Engineer: The target is a Type I restriction enzyme R protein N-terminal domain-containing protein from Bacteroidota.

Target sequence: MIKIDYPLQKPAIKNEDGKDSILCIVRKRWVLLTPEEWVRQNFILYLTETLHYPLSLIAVEKKISIGQMTKRFDIVLYATAAMPFMLVECKEMNVALSNRVLEQAMRYNIGIQAPLLVICNGLYMAAFKNEGGRFTELKSLPVFNG

Starting minibinder: VKYLANLNIEQLQQKIAFLQGMPPSLAVEMLKKAFKKLLGEDDEDEEESEDVKEIKKEIRKVEKAGLDDKEQLKALLAIFKKAVEKKQQ

Here is the predicted structure of the unmutated complex.
Amino acid sequence: MIKIDYPLQKPAIKNEDGKDSILCIVRKRWVLLTPEEWVRQNFILYLTETLHYPLSLIAVEKKISIGQMTKRFDIVLYATAAMPFMLVECKEMNVALSNRVLEQAMRYNIGIQAPLLVICNGLYMAAFKNEGGRFTELKSLPVFNG
Amino acid sequence: VKYLANLNIEQLQQKIAFLQGMPPSLAVEMLKKAFKKLLGEDDEDEEESEDVKEIKKEIRKVEKAGLDDKEQLKALLAIFKKAVEKKQQ
């Protein structure tokens, strides 16, 4: 598993009428703050600020074709405007990324067309390279270079 | 006998940093869940060690003190750090 090296920048938070909201910088709107949403927005900052991916290549809660079905991913990072590169599933921080959790995630994602699958809980991530439906665990995510 | 779950110092520091970035109310709720895992919620049939009993007593004392979320978070983090340090001994 890979430790996530977060930038100093934190997601923007506001409180209105006793409810906390978090800014989704991808959708440019305030959404309800939940443990999973905290993970999602921090991971987006990791992608943009630590790994230098352009925000314009990132979508959230996006439906992607998996074999004959569609599935919604927490974060989709595109290589080009139409080609998914990395598909991310977010869990809240107290969900352990056990072998059972990771094996289940790989099984549910058989047939994805993106080269990378990531499962993260905010503290750690497991990253997998997809080669024709075969998943191989990576030691790091690539930095944006283009 | 229930013992404290293993956490190394690096994992502790990362969890604390992630909690401290959150609004205090959310951080308190998430830290309470982390305590359940640290204190061996998976071992329902085993006796609790004196360390587990003491930590639960400290948590209950903080919860009873009527602290606001910021002060409660600060107090619970101190207990969490101490509990993890005992496990590393």
């Amino acid at each position: 598993m890979i430790k996530i090296d977060y930038p100093l920048q934190k997601p923007a938070i506001k409180n209105e009428d006793g409810k906390d909201s978090i800014l989704c910088i991808v959708r440019k709107r305030w959404v309800l703050l939940t443990p999973e949403e905290w993970v999602r927005q921090n991971f987006i900052l990791y992608l943009t600020e630590t790994l230098h991916y352009p925000l314009s290549l990132i979508a959230v809660e996006k439906k992607i074709s998996i074999g004959q079905m569609t599935k919604r991913f927490d974060i989709v990072l595109y290589a080009t405007a139409a080609m998914p590169f990395m598909l991310v599933e977010c869990k809240e921080m107290n969900v352990a990324l056990s072998n059972r959790v990771l094996e289940q995630a790989m099984r549910y994602n058989i047939g994805i067309q993106a080269p990378l699958l990531v499962i993260c809980n905010g503290l750690y991530m497991a990253a997998f390279k997809n080669e024709g439906g075969r998943f191989t665990e990576l030691k790091s995510l690539p930095v944006f270079n283009g | 006998v229930k013992y404290l779950a293993n956490l190394n110092i690096e994992q502790l520091q990362q969890k604390i940093a992630f909690l401290q970035g959150m609004p205090p109310s959310l951080a308190v709720e998430m830290l309470k869940k982390a305590f359940k895992k640290l204190l061996g919620e998976d071992d329902e049939d085993e006796e609790e060690s004196e360390d587990v009993k003491e930590i639960k007593k400290e948590i209950r004392k903080v919860e009873k003190a009527g602290l606001d979320d910021k002060e409660q978070l600060k107090a619970l983090l101190a207990i969490f750090k101490k509990a993890v340090e005992k496990k590393q001994q």

Analyst: All structures and binding effects here are model predictions, so experiments might show otherwise.

Engineer: Will the target be bound less tightly after E10H+M30Y? Binder E10, in helix 2, grazes target K3. M30, in helix 3, rests against target P35, E92 and M93, with a backbone hydrogen bond to N94.

Analyst: Yes, far less tightly, by prediction. No reliable bound arrangement emerges. Tyrosine may be too bulky there, but either replacement could be responsible.

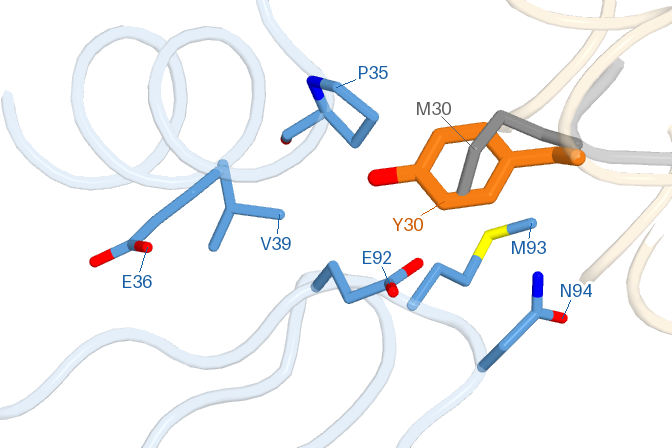
M30Y beside target P35, E92, M93 and N94, with the old side chain gray, the new one orange and target residues blue. These views use one predicted model apiece and draw its polar contacts as dashes; the text counts only contacts that most of the models share.

Engineer: Would Q11D make the binder better? Q11, in helix 2, lies against target Y124.

Analyst: Probably not; it looks unchanged. The shorter aspartate only brushes target L123 and Y124, suggesting that the glutamine's contact contributes little.

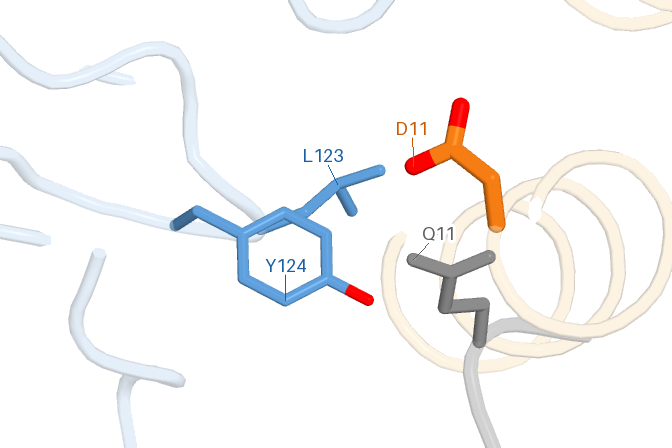
Q11D with target L123 and Y124.

Engineer: Binder E10 grazes target K3, and L19, also in helix 2, meets target M93. Does E10D+L19Y help or hurt?

Analyst: It is predicted to hurt. D10 has no lasting contact. Y19 still meets target M93, but other binder contacts with V39, E92 and N94 drop away. The larger ring may displace its neighbours, though its effect is not isolated.

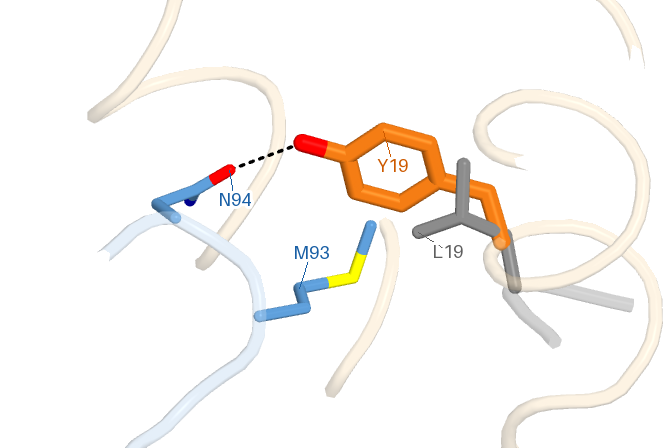
L19Y with target M93 and N94.

Engineer: In helix 2, K15 touches target M93 and L123 and hydrogen-bonds to N94. Binder F18 nestles among target Y6, W38, V39, N42, M93, G122 and L123. Is binding increased, decreased or unchanged by K15M+F18Y?

Analyst: Increased, in the prediction, so this becomes the parent. M15 keeps both packing partners without the hydrogen bond, and Y18 keeps all but target V39 and N42. Uncharged methionine may suit that greasy patch, or tyrosine may sit better; their contributions cannot be separated.

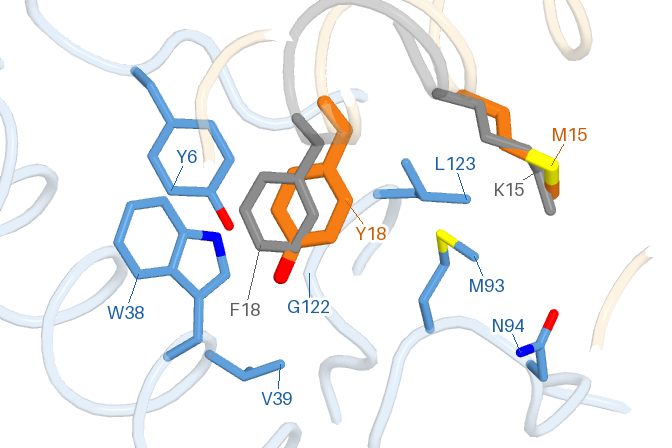
K15M+F18Y with target Y6, W38, M93, N94 and L123.

Engineer: Give a verdict on Q11M, replacing the glutamine that started against target Y124: tighter, looser or the same?

Analyst: The same, as modelled. Methionine finds no stable partner, again suggesting that position 11 is peripheral.

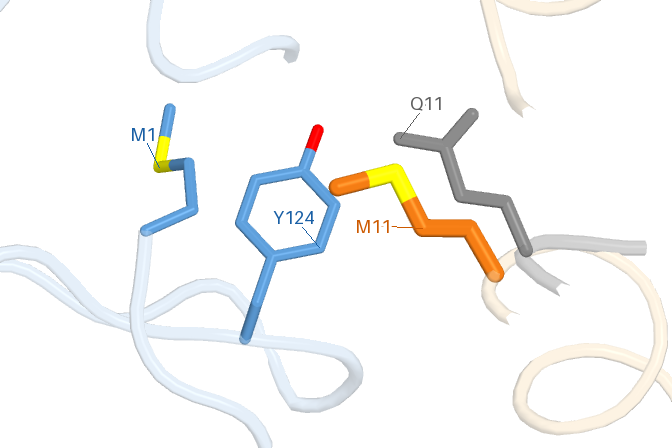
Q11M with target M1 and Y124.

Engineer: Binder L19 and M30 share target M93, and M30 also reaches target P35, E92 and N94. In what direction, if any, would L19I+M30I move binding?

Analyst: Sharply downward, by prediction. I19 leaves target M93 and merely skims W38, while I30 retains only target M93. Isoleucine branches close to the backbone, so shape may be the problem at either site, despite its hydrophobicity.

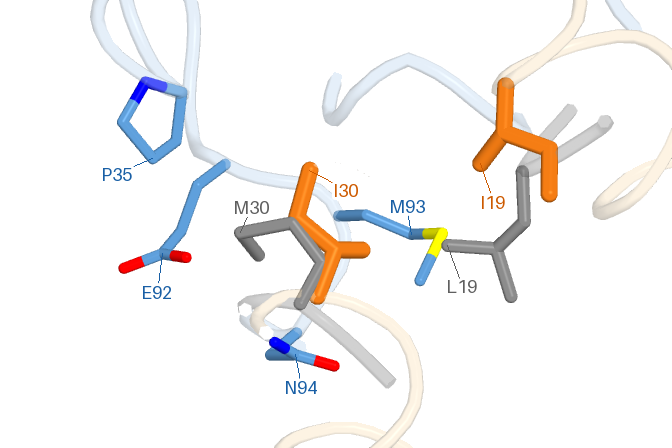
L19I+M30I with target P35, E92, M93 and N94.

Engineer: Will the target be bound less tightly after Y18F+P23L? Y18 sits among target Y6, W38, M93, G122 and L123. P23, in a binder loop, touches target I13, L33 and W38.

Analyst: Yes, predicted binding is far weaker, with no dependable placement. The starting design docks with F18, which casts suspicion on losing the loop's rigid proline, but removing the tyrosine hydroxyl may also matter.

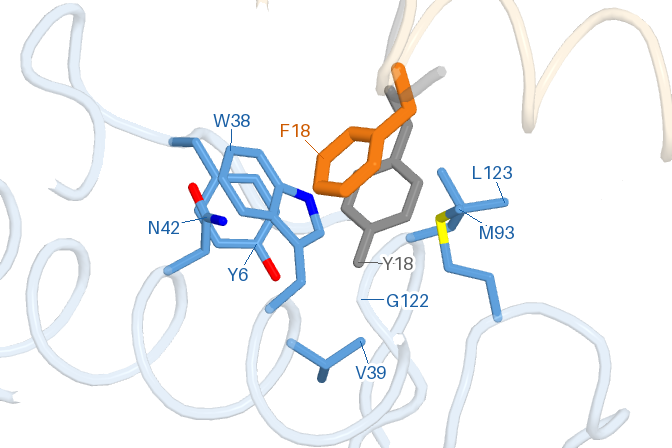
Y18F with target Y6, W38, M93, G122 and L123.

Engineer: Would M15L+M22H make the binder better? M15 contacts target M93 and L123, and the binder's loop residue M22 leans on target W38.

Analyst: Probably not; it looks far worse. L15 keeps both partners, and H22 keeps target W38 and even hydrogen-bonds to it. The contacts do not explain the drop.

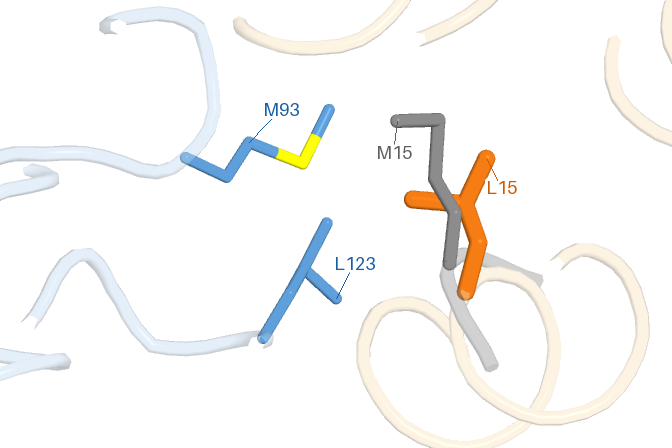
M15L with target M93 and L123.

Engineer: Does L19Q alone help or hurt, given that leucine's contact with target M93?

Analyst: It hurts badly in the prediction. Glutamine holds no steady contact. Elsewhere, binder Y3, P23 and S25 lose target A96, W38 and D20 respectively, while other contacts appear. Leucine's nonpolar fit probably helps seat the whole binder.

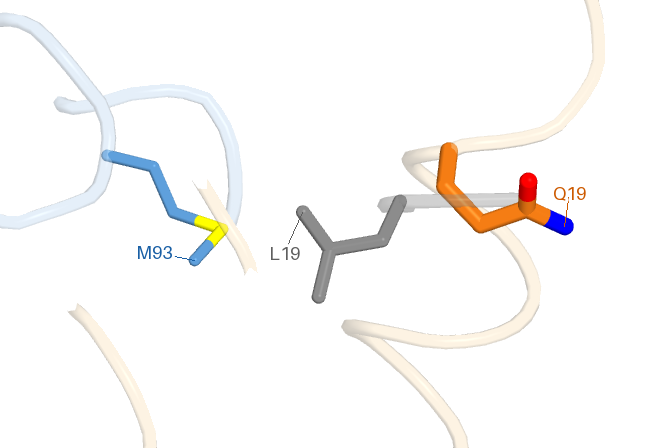
L19Q with target M93.

Engineer: Binder L19 meets target M93, while L26, in helix 3, covers target L33, P35 and W38. Classify binding after L19Y+L26Q as increased, decreased or unchanged.

Analyst: Greatly decreased, as computed, and no convincing complex forms. Tyrosine at 19 has already appeared in a poorer candidate, and polar glutamine may be ill suited to that hydrophobic patch. Both could contribute.

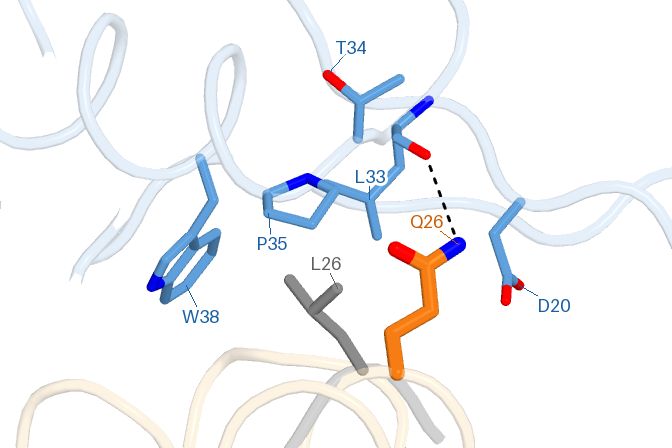
L26Q with target L33, P35 and W38.

Engineer: In what direction, if any, would Q14H move binding? Q14, in helix 2, lies against target K3 and Y124.

Analyst: Upward, by prediction, making this the new parent. Histidine keeps both partners, adds packing against target L123 and hydrogen-bonds to its backbone, although binder M15 loses target M93. The ring plausibly supplies a flat packing surface while holding a polar group in place.

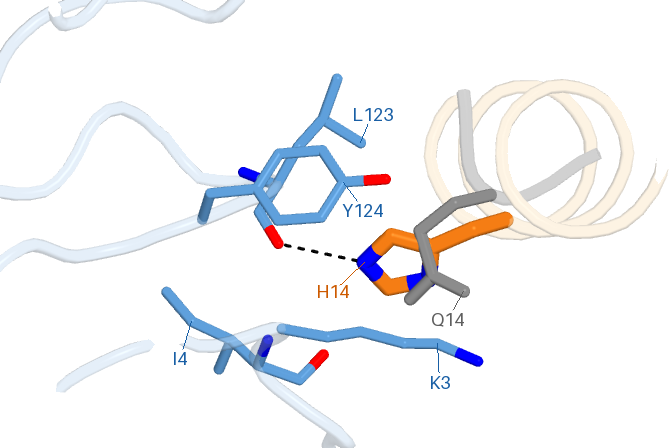
Q14H with target K3, I4, L123 and Y124.

Engineer: Binder M15 now touches just target L123, and binder L26 still covers target L33, P35 and W38. Your verdict on M15W+L26M: tighter, looser or the same?

Analyst: Looser, as modelled. W15 regains target M93 and M26 keeps leucine's partners, so lost contacts are not the explanation. Tryptophan's bulk or methionine's flexibility might carry a cost.

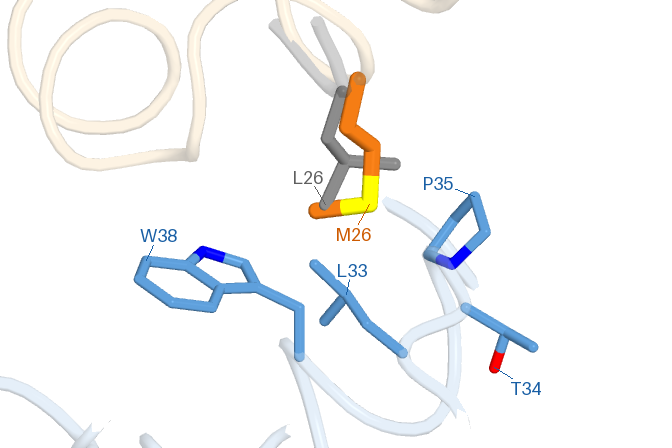
L26M with target L33, P35 and W38.

Engineer: G21, ending helix 2, only skims target K10 and W38. Will the target be bound less tightly after G21Q?

Analyst: No, about equally tightly, by prediction. Glutamine lies against target K10 and hydrogen-bonds to it, perhaps merely trading away bonds to water. The parent stays.

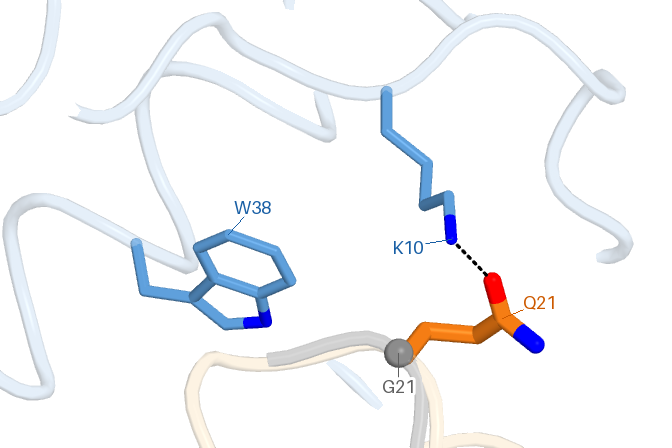
G21Q with target K10 and W38.

Engineer: Would K33F make the binder better? K33, in helix 3, makes glancing contact with target E92 and N94.

Analyst: Probably not; it looks unchanged. Phenylalanine just brushes target N94, and binder M15 recovers target M93. Position 33 seems too marginal for a ring to pay off.

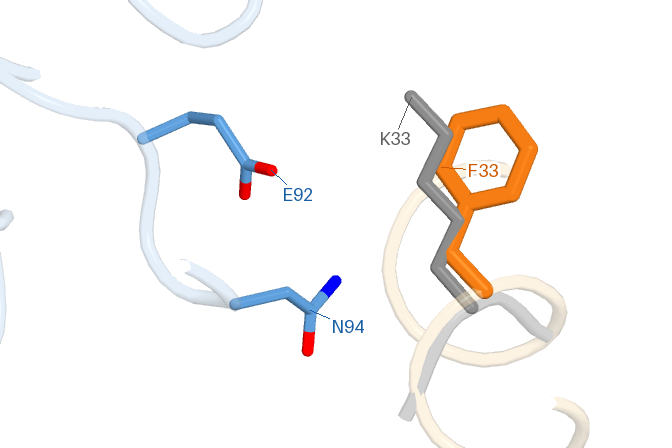
K33F with target E92 and N94.

Engineer: Does M30Q+K33F help or hurt? Besides that marginal lysine, it replaces the methionine touching target P35, E92, M93 and N94.

Analyst: Neither, in the prediction, so the parent stands. Q30 loses target E92 but keeps P35, M93 and the backbone bond to N94, against which binder F33 now rests. Since K33F alone is neutral, glutamine seems tolerated, perhaps because it is long and flexible like methionine.

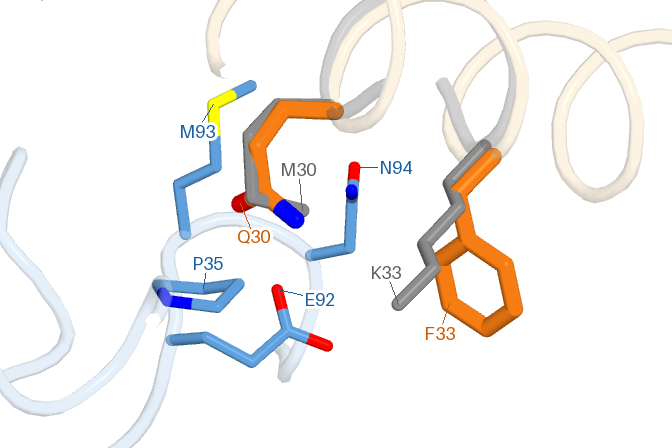
M30Q+K33F with target P35, E92, M93 and N94.

Engineer: L26G removes the side chain covering target L33, P35 and W38. Is binding increased, decreased or unchanged?

Analyst: Predicted binding is decreased. Glycine holds none of those contacts, and binder P23 and S25 lose target W38 and D20 respectively. Lost hydrophobic packing is the likely cause, and glycine may also loosen helix 3.

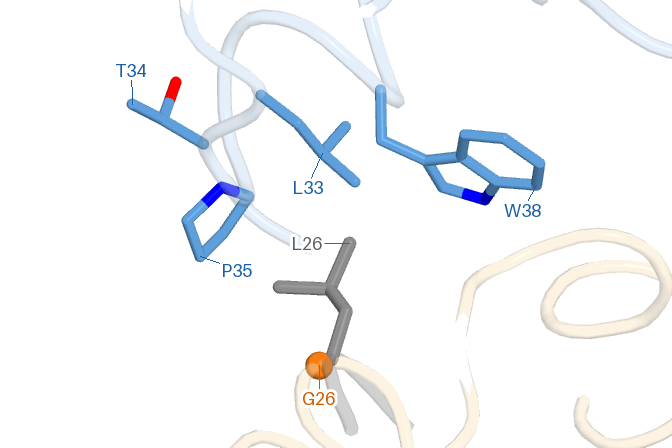
L26G with target L33, P35 and W38.

Engineer: Which design comes out best?

Analyst: The one carrying Q14H+K15M+F18Y, predicted to be far better than the start, with a confidently modelled interface: VKYLANLNIEQLQHMIAYLQGMPPSLAVEMLKKAFKKLLGEDDEDEEESEDVKEIKKEIRKVEKAGLDDKEQLKALLAIFKKAVEKKQQ

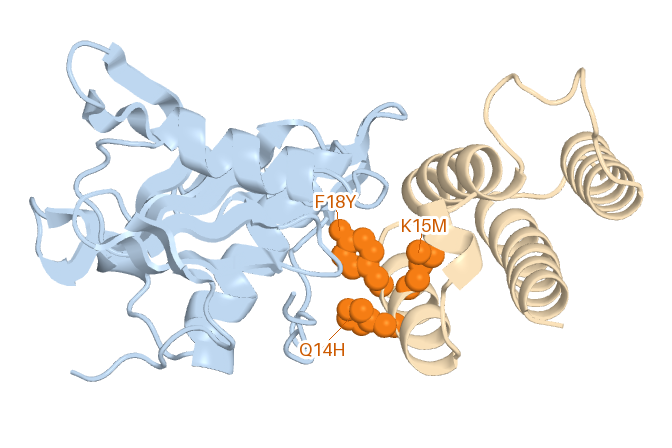
The final complex, with the target pale blue, the binder pale orange and the side chains changed by Q14H+K15M+F18Y as orange spheres.

Engineer: What does this target want from a binder?

Analyst: The predictions favor well-fitted, mostly nonpolar coverage of target W38, M93 and L123. On binder helix 2, that means histidine at 14 bonding to the target backbone, methionine at 15 together with tyrosine at 18, and leucine at 19. They also favor keeping binder M22, P23 and L26 around target W38, though only 26 is changed on its own. Position 30 appears to need a long, flexible side chain against target P35 and M93.

They argue against glutamine at 19 and glycine at 26. Less certainly, because the replacements come in pairs, they disfavor isoleucine or tyrosine at 19 and 30, leucine or tryptophan at 15, and changes to the loop. The replacements at 11, 21 and 33 bring no predicted gain, even where they add a hydrogen bond.